Interviewer: A loop tryptophan stands out at this site on the target, a glyoxalase/fosfomycin resistance/dioxygenase domain-containing protein from Rothia.

The target sequence is: MAQMNVYLSNHHGTTREAFDFYEKLFGAQRDGLIRYRDMADALKSAGMYKEEWGEKIAHTAIKFDNMTLMGSDVMNEEAPEGAPASFLVYSADSVPDADRVFAALSEGGTVLYPLEMQVWEAYDRCCIDRFGTAWEVMYEGQNL

The starting minibinder is: RRERRFRVSGRLEGGRLRITLRDLDSDESYSMTIPKALFRHYIQLLRAKIRYLAYAISRAESEEELEELEERARALRARLRVIVRRARR

Predicted starting complex, target first:
């Protein structure tokens, strides 16, 4: 079944404070609170870690009945100027559904460089629509 | 140059997953070890980083910058692919 989620990228280093606030305000269930330090070994080999990032939040989420709000701290040197602070994430039911939705969203907008997987039926494309909203449209065929 | 060649391997050792990515063109190796309990969280972080690389690629101002960003993005997607396969098991 198709699902809409949201990923928030915090360029101010305040993801912990923001998600503590959202969790309490909405009464939503927290799902993880992972610092960059907690994953340092895995992140260093990919160039995604500096010691000054250690206490910043690599990933956290709060769950609602029908959506998940996710977030991380994104350091300025990781994101170009003007990078979206949020992505709406459409998790499609099928590749044809994902392709139909992405075509509609990207019409008149900007397709971001596709980093597509080639070895199985999967879909993962991003765009900024003609209204300035950033989207990820995905289908992986299996739950994570 | 257009298609980078990679060899990807993964081994589960004592509750941790060791993933090695060898770039067959540069002969460089990249490896990581992640606790199995954190697979789901790491998957979401990798997807977020790949989204920012995709945005950065769309804004690259030189061929040198573009090539560097694309290589990083392909390496991260290779890592994500292996981890997602492991998470499904």
């Amino acid at each position: 079944m198709a699902q809409m989620n949201v990923y928030l990228s915090n360029h101010h280093g305040t993801t912990r404070e923001a998600f503590d606030f959202y969790e309490k305000l909405f009464g939503a269930q927290r799902d993880g609170l992972i610092r960059y330090r907690d994953m340092a070994d895995a992140l260093k080999s990919a160039g995604m870690y500096k010691e000054e990032w250690g206490e910043k939040i690599a990933h956290t989420a709060i769950k609602f009945d029908n959506m998940t709000l996710m977030g991380s701290d994104v350091m300025n040197e990781e994101a170009p100027e003007g990078a979206p602070a949020s992505f709406l994430v459409y998790s499609a039911d099928s590749v044809p559904d994902a392709d139909r939705v992405f075509a509609a969203l990207s019409e008149g907008g900007t397709v971001l460089y596709p980093l597509e997987m080639q070895v199985w039926e999967a879909y993962d494309r991003c765009c900024i629509d003609r209204f300035g909203t950033a989207w990820e449209v995905m289908y992986e065929g299996q739950n994570l | 140059r257009r298609e980078r060649r990679f060899r990807v391997s993964g081994r589960l050792e004592g509750g941790r997953l060791r993933i090695t990515l060898r770039d067959l063109d540069s002969d460089e190796s990249y490896s990581m070890t992640i606790p199995k309990a954190l697979f789901r969280h790491y998957i979401q972080l990798l997807r977020a980083k790949i989204r920012y690389l995709a945005y950065a690629i769309s804004r690259a101002e030189s061929e040198e910058e573009l090539e560097e960003l694309e290589e990083r993005a392909r390496a991260l997607r290779a890592r994500l692919r292996v981890i997602v396969r492991r998470a499904r098991r």

How do the two meet?

Designer: Mainly through the binder's two helices, with its Arg81 and Arg85 against that tryptophan, the target's Trp120. Every structure and binding effect here is computed, not measured. Each step makes replacements in the baseline, the best binder so far.

Interviewer: A54V with E70S would impair recognition of the target. True?

Designer: True, as predicted. The binder's Ala54 grazes the target's Leu112, Tyr113 and Leu115, while Glu70 rests against Tyr113. Valine may crowd that loop and serine may not reach it, but the variant has no reliable pose to check.

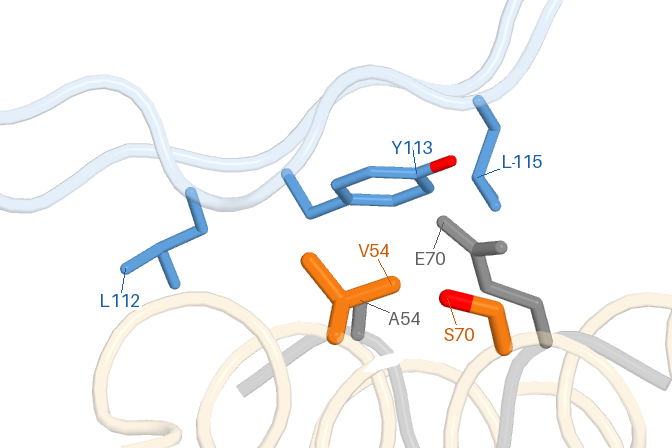
A54V and E70S near Leu112, Tyr113 and Leu115, with old side chains gray, new ones orange and target residues blue. Only one of the repeated predictions is pictured each time, with dashes for its possible hydrogen bonds; the text follows the consensus of the predictions, so the two can differ.

Interviewer: Does R47V with R77L retain, exceed or fall short of the baseline's binding?

Designer: It falls far short in the prediction. The binder's Arg47 lies against the target's Met138, and Arg77 against Leu115. Both replacements sacrifice reach and charge, which could matter, though the new placement is uncertain.

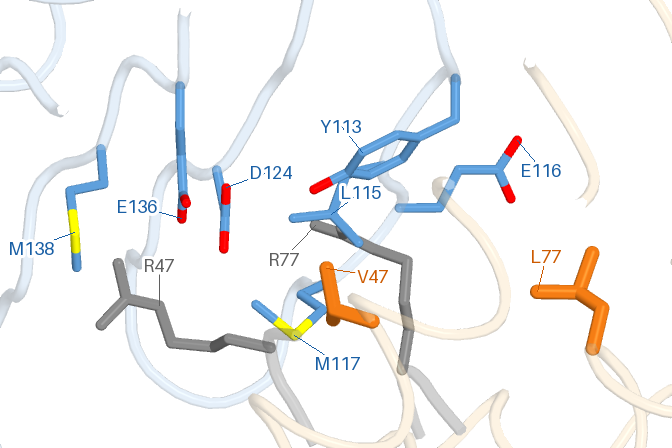
R47V and R77L near the target's Leu115, Glu136 and Met138.

Interviewer: What is the expected affinity change for R47Q with R72F?

Designer: A predicted decrease, with no dependable pose. Glutamine keeps binder position 47 polar but uncharged near the target's Met138. Phenylalanine adds a ring where the binder's Arg72 only brushes the target's Gly47. Either could be responsible.

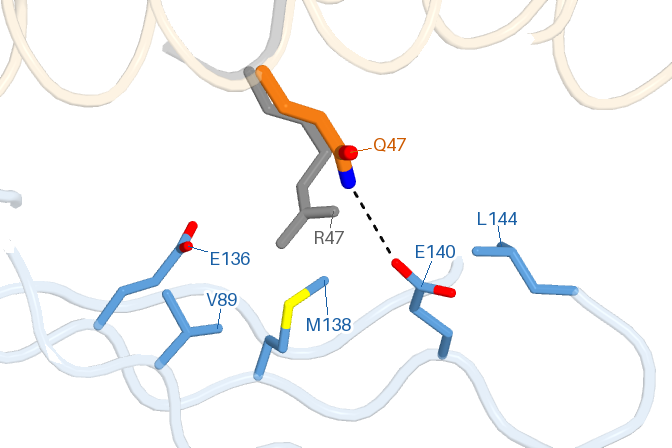
R47Q near the target's Glu136, Met138 and Glu140.

Interviewer: Is the variant with Q44M, A48L and R85S worth pursuing?

Designer: No, it is predicted to bind worse. The binder's Gln44 meets the target's His59 and Met70, Ala48 meets Tyr7, and Arg85 meets Trp120. Leucine might overfill alanine's space, but the modelled complex is too uncertain to tell.

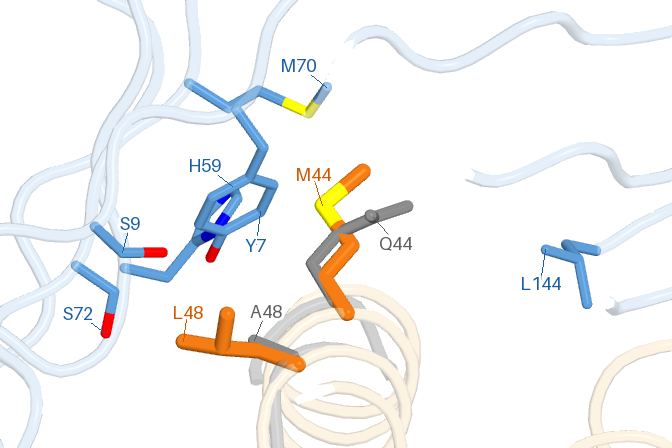
Q44M and A48L near the target's Tyr7, His59 and Met70.

Interviewer: K49A with R77K would weaken recognition. True?

Designer: True, by the prediction. The binder's Lys49 hydrogen-bonds to the target's Tyr36 and forms a salt bridge with Glu78, and alanine can do neither. Still, no clear pose emerges, and shortening the binder's Arg77 beside the target's Leu115 may contribute.

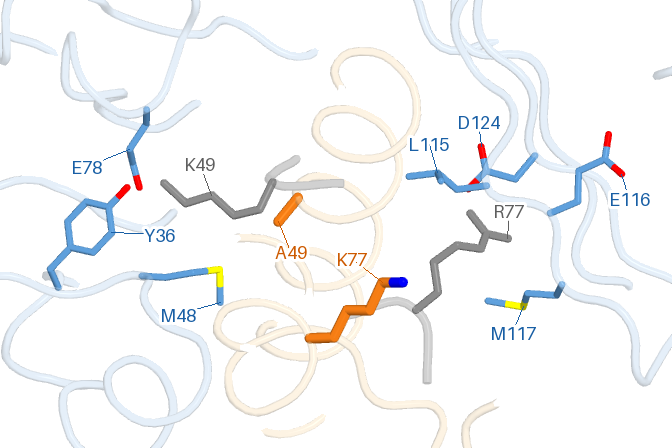
R77K and K49A, overlaid on the earlier design's pose, near the target's Tyr36, Glu78 and Leu115.

Interviewer: How does Q44M with Y55R compare with the baseline?

Designer: Its computed binding falls far short. The binder's Tyr55 nestles against the target's Pro80, Pro84 and Leu112 and hydrogen-bonds to the Gly82 backbone. Arginine may suit those nonpolar surfaces less than a ring does, but the pose is unresolved and Q44M again comes along.

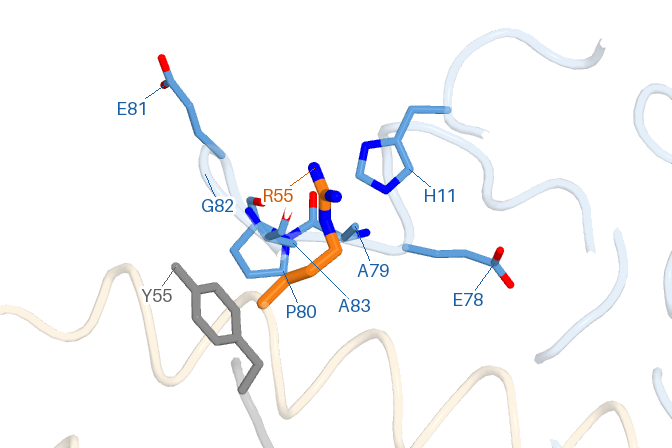
Y55R, overlaid on the earlier design's pose, near the target's Pro80, Gly82 and Ala83.

Interviewer: What should I43R, K49R and L76I do to affinity?

Designer: The prediction is a decrease, without a trustworthy pose. The binder's Ile43 has no lasting contact, and Leu76 touches the target's Met48. Arginine preserves Lys49's charge, so charge alone at that binder position seems insufficient to protect this combination.

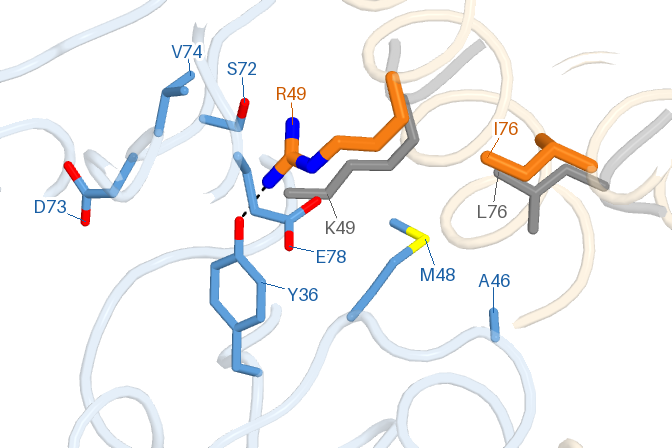
K49R and L76I near the target's Tyr36, Met48 and Glu78.

Interviewer: Are K49D, R77S and R81A worth pursuing together?

Designer: No, predicted binding is far worse. Aspartate could repel the target's Glu78, while the shorter side chains at binder positions 77 and 81 could uncover the target's Leu115 and Trp120. With no settled pose, these remain inferences.

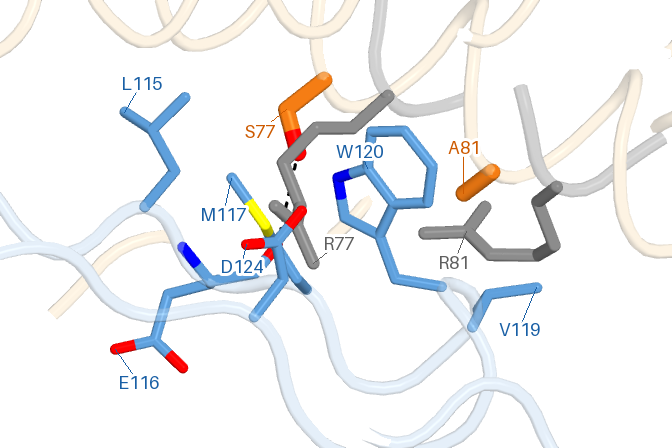
R77S and R81A near the target's Leu115, Val119 and Trp120.

Interviewer: Y42L, K49I and R79Q would impair recognition. True?

Designer: True, and severely in the model. The binder's Tyr42 and Arg79 engage a target helix, hydrogen-bonding to the backbone of Ala42 and Ser45 respectively. Leucine lacks tyrosine's hydroxyl, and isoleucine cannot make Lys49's polar contacts. The variant's position is uncertain, so the cause is too.

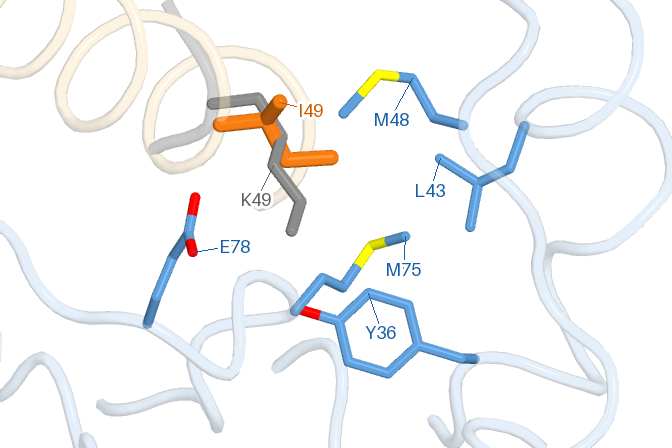
K49I near the target's Tyr36, Met48 and Glu78.

Interviewer: Do A56L, S58A and E70L retain, exceed or fall short of baseline binding?

Designer: They are predicted to fall short, with no convincing pose. The binder's Ala56 touches the target's Pro80, Ser58 skims Leu112, and Glu70 meets Tyr113. Greater hydrophobicity is apparently not enough here, and the starting design remains the baseline.

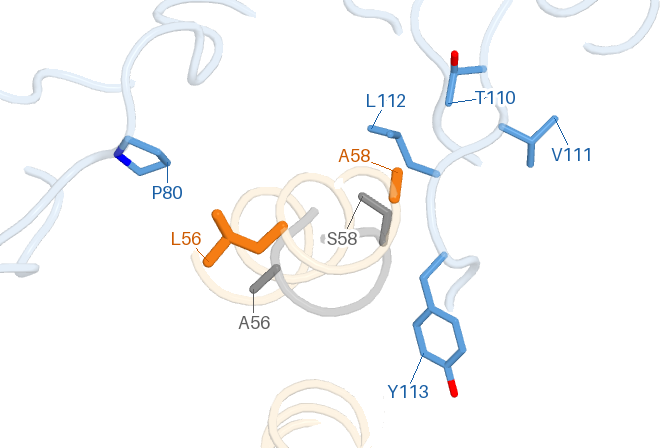
S58A and A56L near the target's Pro80, Leu112 and Tyr113.

Interviewer: What affinity change is expected from Y30F with S58T?

Designer: A predicted increase, so both enter the baseline. Where serine only skims the target's Leu112, the binder's Thr58 settles against it and hydrogen-bonds to the Tyr113 backbone. Threonine's extra methyl plausibly helps while its hydroxyl remains available. Binder strand position 30 loses a faint touch on the target's Ser45, and neither replacement is tested alone.

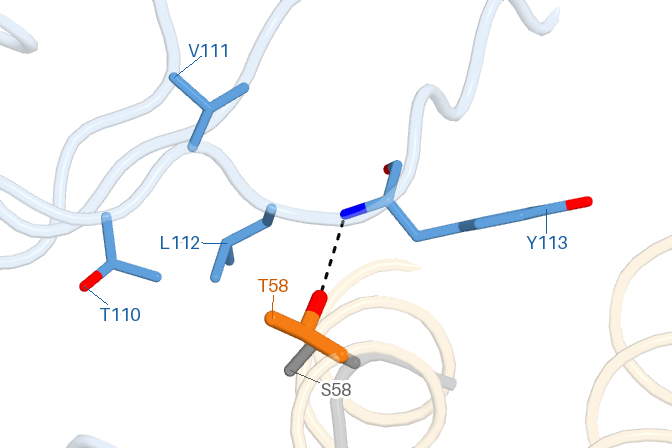
S58T near the target's Leu112 and Tyr113.

Interviewer: Is the combination of L45A, L46F and I50L worth pursuing?

Designer: Yes, it is predicted to bind better and becomes the baseline. In the binder's first helix, position 45 trades the target's Leu43 for Met39 while keeping Ala58. Position 46 shifts from Met48 to Met39 and Ala42, and position 50 stays on Leu115. Shrinking one side chain while enlarging its neighbour may improve the fit. The binder's His41 also gains a hydrogen bond to the target's Asp31, though some other packing is lost.

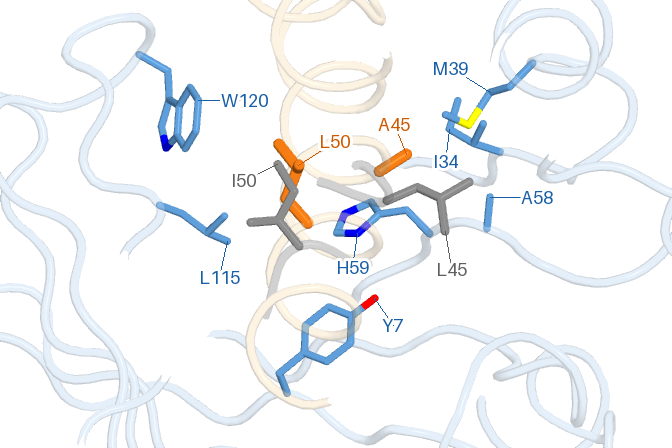
L45A and I50L near the target's Met39, Ala58 and Leu115.

Interviewer: R72K with R86E would impair recognition. True?

Designer: Not true; predicted recognition improves greatly, and both carry forward. In the second helix, the binder's Lys72 keeps arginine's contact with the target's Met48 and adds hydrogen bonds to the Ala46 and Gly47 backbone. Its compact amino group may suit those carbonyls. The binder's Arg4 also gains a bond to the target's Ser45 backbone. Position 86 makes no steady contact either way, but an indirect effect is possible.

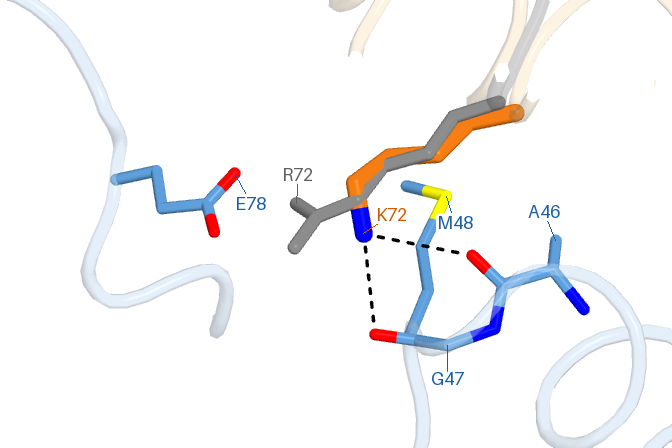
R72K near the target's Ala46, Gly47 and Met48.

Interviewer: Where does R4V with L53R stand against the baseline?

Designer: Far short, as modelled. Valine in the binder's loop loses Arg4's bond to the target's Ser45. Arg53 still touches the target's Met48, but brings charge to a nonpolar partner. The binder's Arg47 also loses a salt bridge to the target's Glu140, and Tyr52 loses its bonds to the Glu78 and Ala79 backbone, suggesting a wider disturbance.

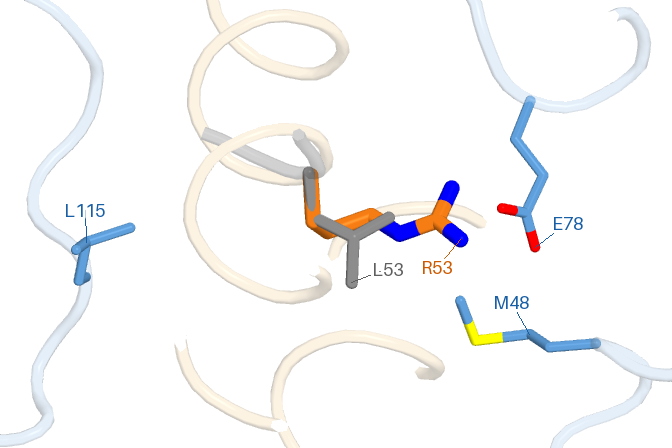
L53R near the target's Met48, Glu78 and Leu115.

Interviewer: What is the expected affinity change for M32Q, Y52D and R59M?

Designer: None to speak of is predicted, so the baseline stays. The binder's Asp52 keeps only the target's Val74 among tyrosine's partners, and Met59 exchanges a bond to the Glu81 backbone for contact with Pro80. Gln32 stays on the target's Met39 and adds a bond to the Asp38 backbone, perhaps compensating. The binder's Lys72 loses its backbone bonds too, so those may not be essential.

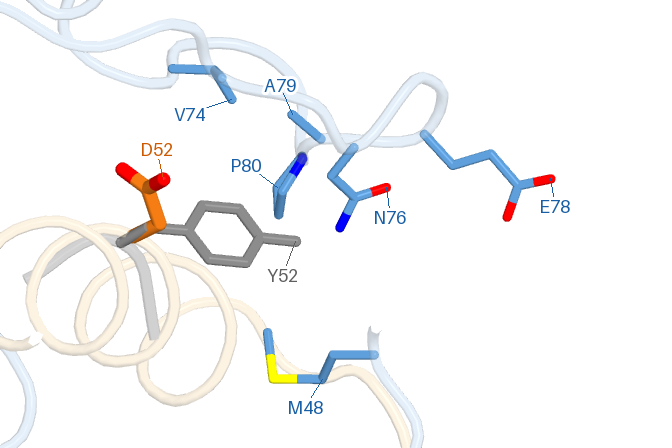
Y52D near the target's Val74, Ala79 and Pro80.

Interviewer: Is I43Y with R88K worth pursuing?

Designer: No, its predicted binding is far worse. The binder's Arg88 lies against the target's Trp120, Asn143 and Leu144 and hydrogen-bonds to the Trp120 and Glu140 backbone, whereas lysine merely grazes Trp120. Arginine's broad, flat tip may be needed here. The binder's Tyr43 gains contacts with the target's Trp120, Leu144 and Glu121, but could be intruding. The Arg4 bond and Arg47 salt bridge also disappear.

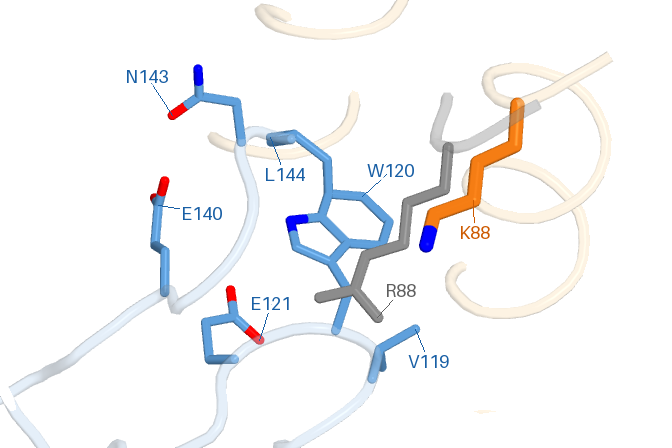
R88K near the target's Trp120, Glu140, Asn143 and Leu144.

Interviewer: Which design comes out best overall?

Designer: The one carrying Y30F, L45A, L46F, I50L, S58T, R72K and R86E. It has a confidently modelled interface and is predicted to bind far better than the start.

Its sequence is: RRERRFRVSGRLEGGRLRITLRDLDSDESFSMTIPKALFRHYIQAFRAKLRYLAYAITRAESEEELEELEEKARALRARLRVIVREARR

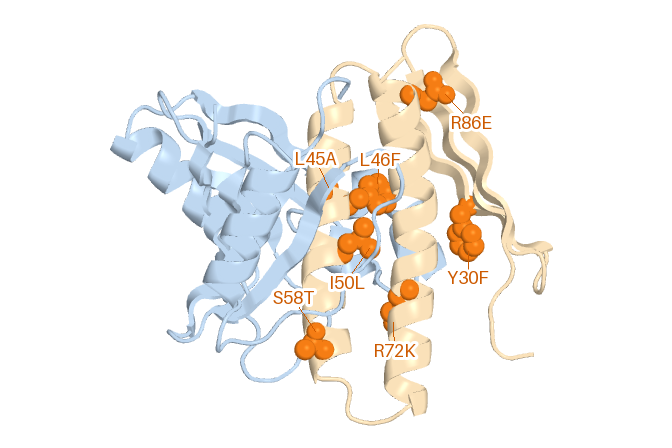
The final complex, with the target pale blue, the binder pale orange and side chains that differ from the start as orange spheres.

Interviewer: What does this target want from a binder?

Designer: The predictions favor a first helix with fitted nonpolar side chains: small Ala45 and aromatic Phe46 at the target's Met39, Leu50 at Leu115, Leu53 at Met48, and Tyr55 along the Pro80 loop. Among these, the binder's Arg47 and Arg51 pair with the target's Glu140 and Glu136, Lys49 bonds to Tyr36, and Thr58 to the Tyr113 backbone. On the second helix, they favor Lys72 by the target's Ala46 and Gly47, and Arg88 at Trp120.

Combinations that replace the binder's Arg47, Lys49 or Arg77, enlarge Ala48, Ala54 or Ala56, or put arginine at 53 or 55 all fare worse in the model and look best avoided. Even exchanging arginine for lysine depends on location, accompanying a predicted gain at 72 and a loss at 88. Since every step combines replacements, each preference for a single position remains an inference.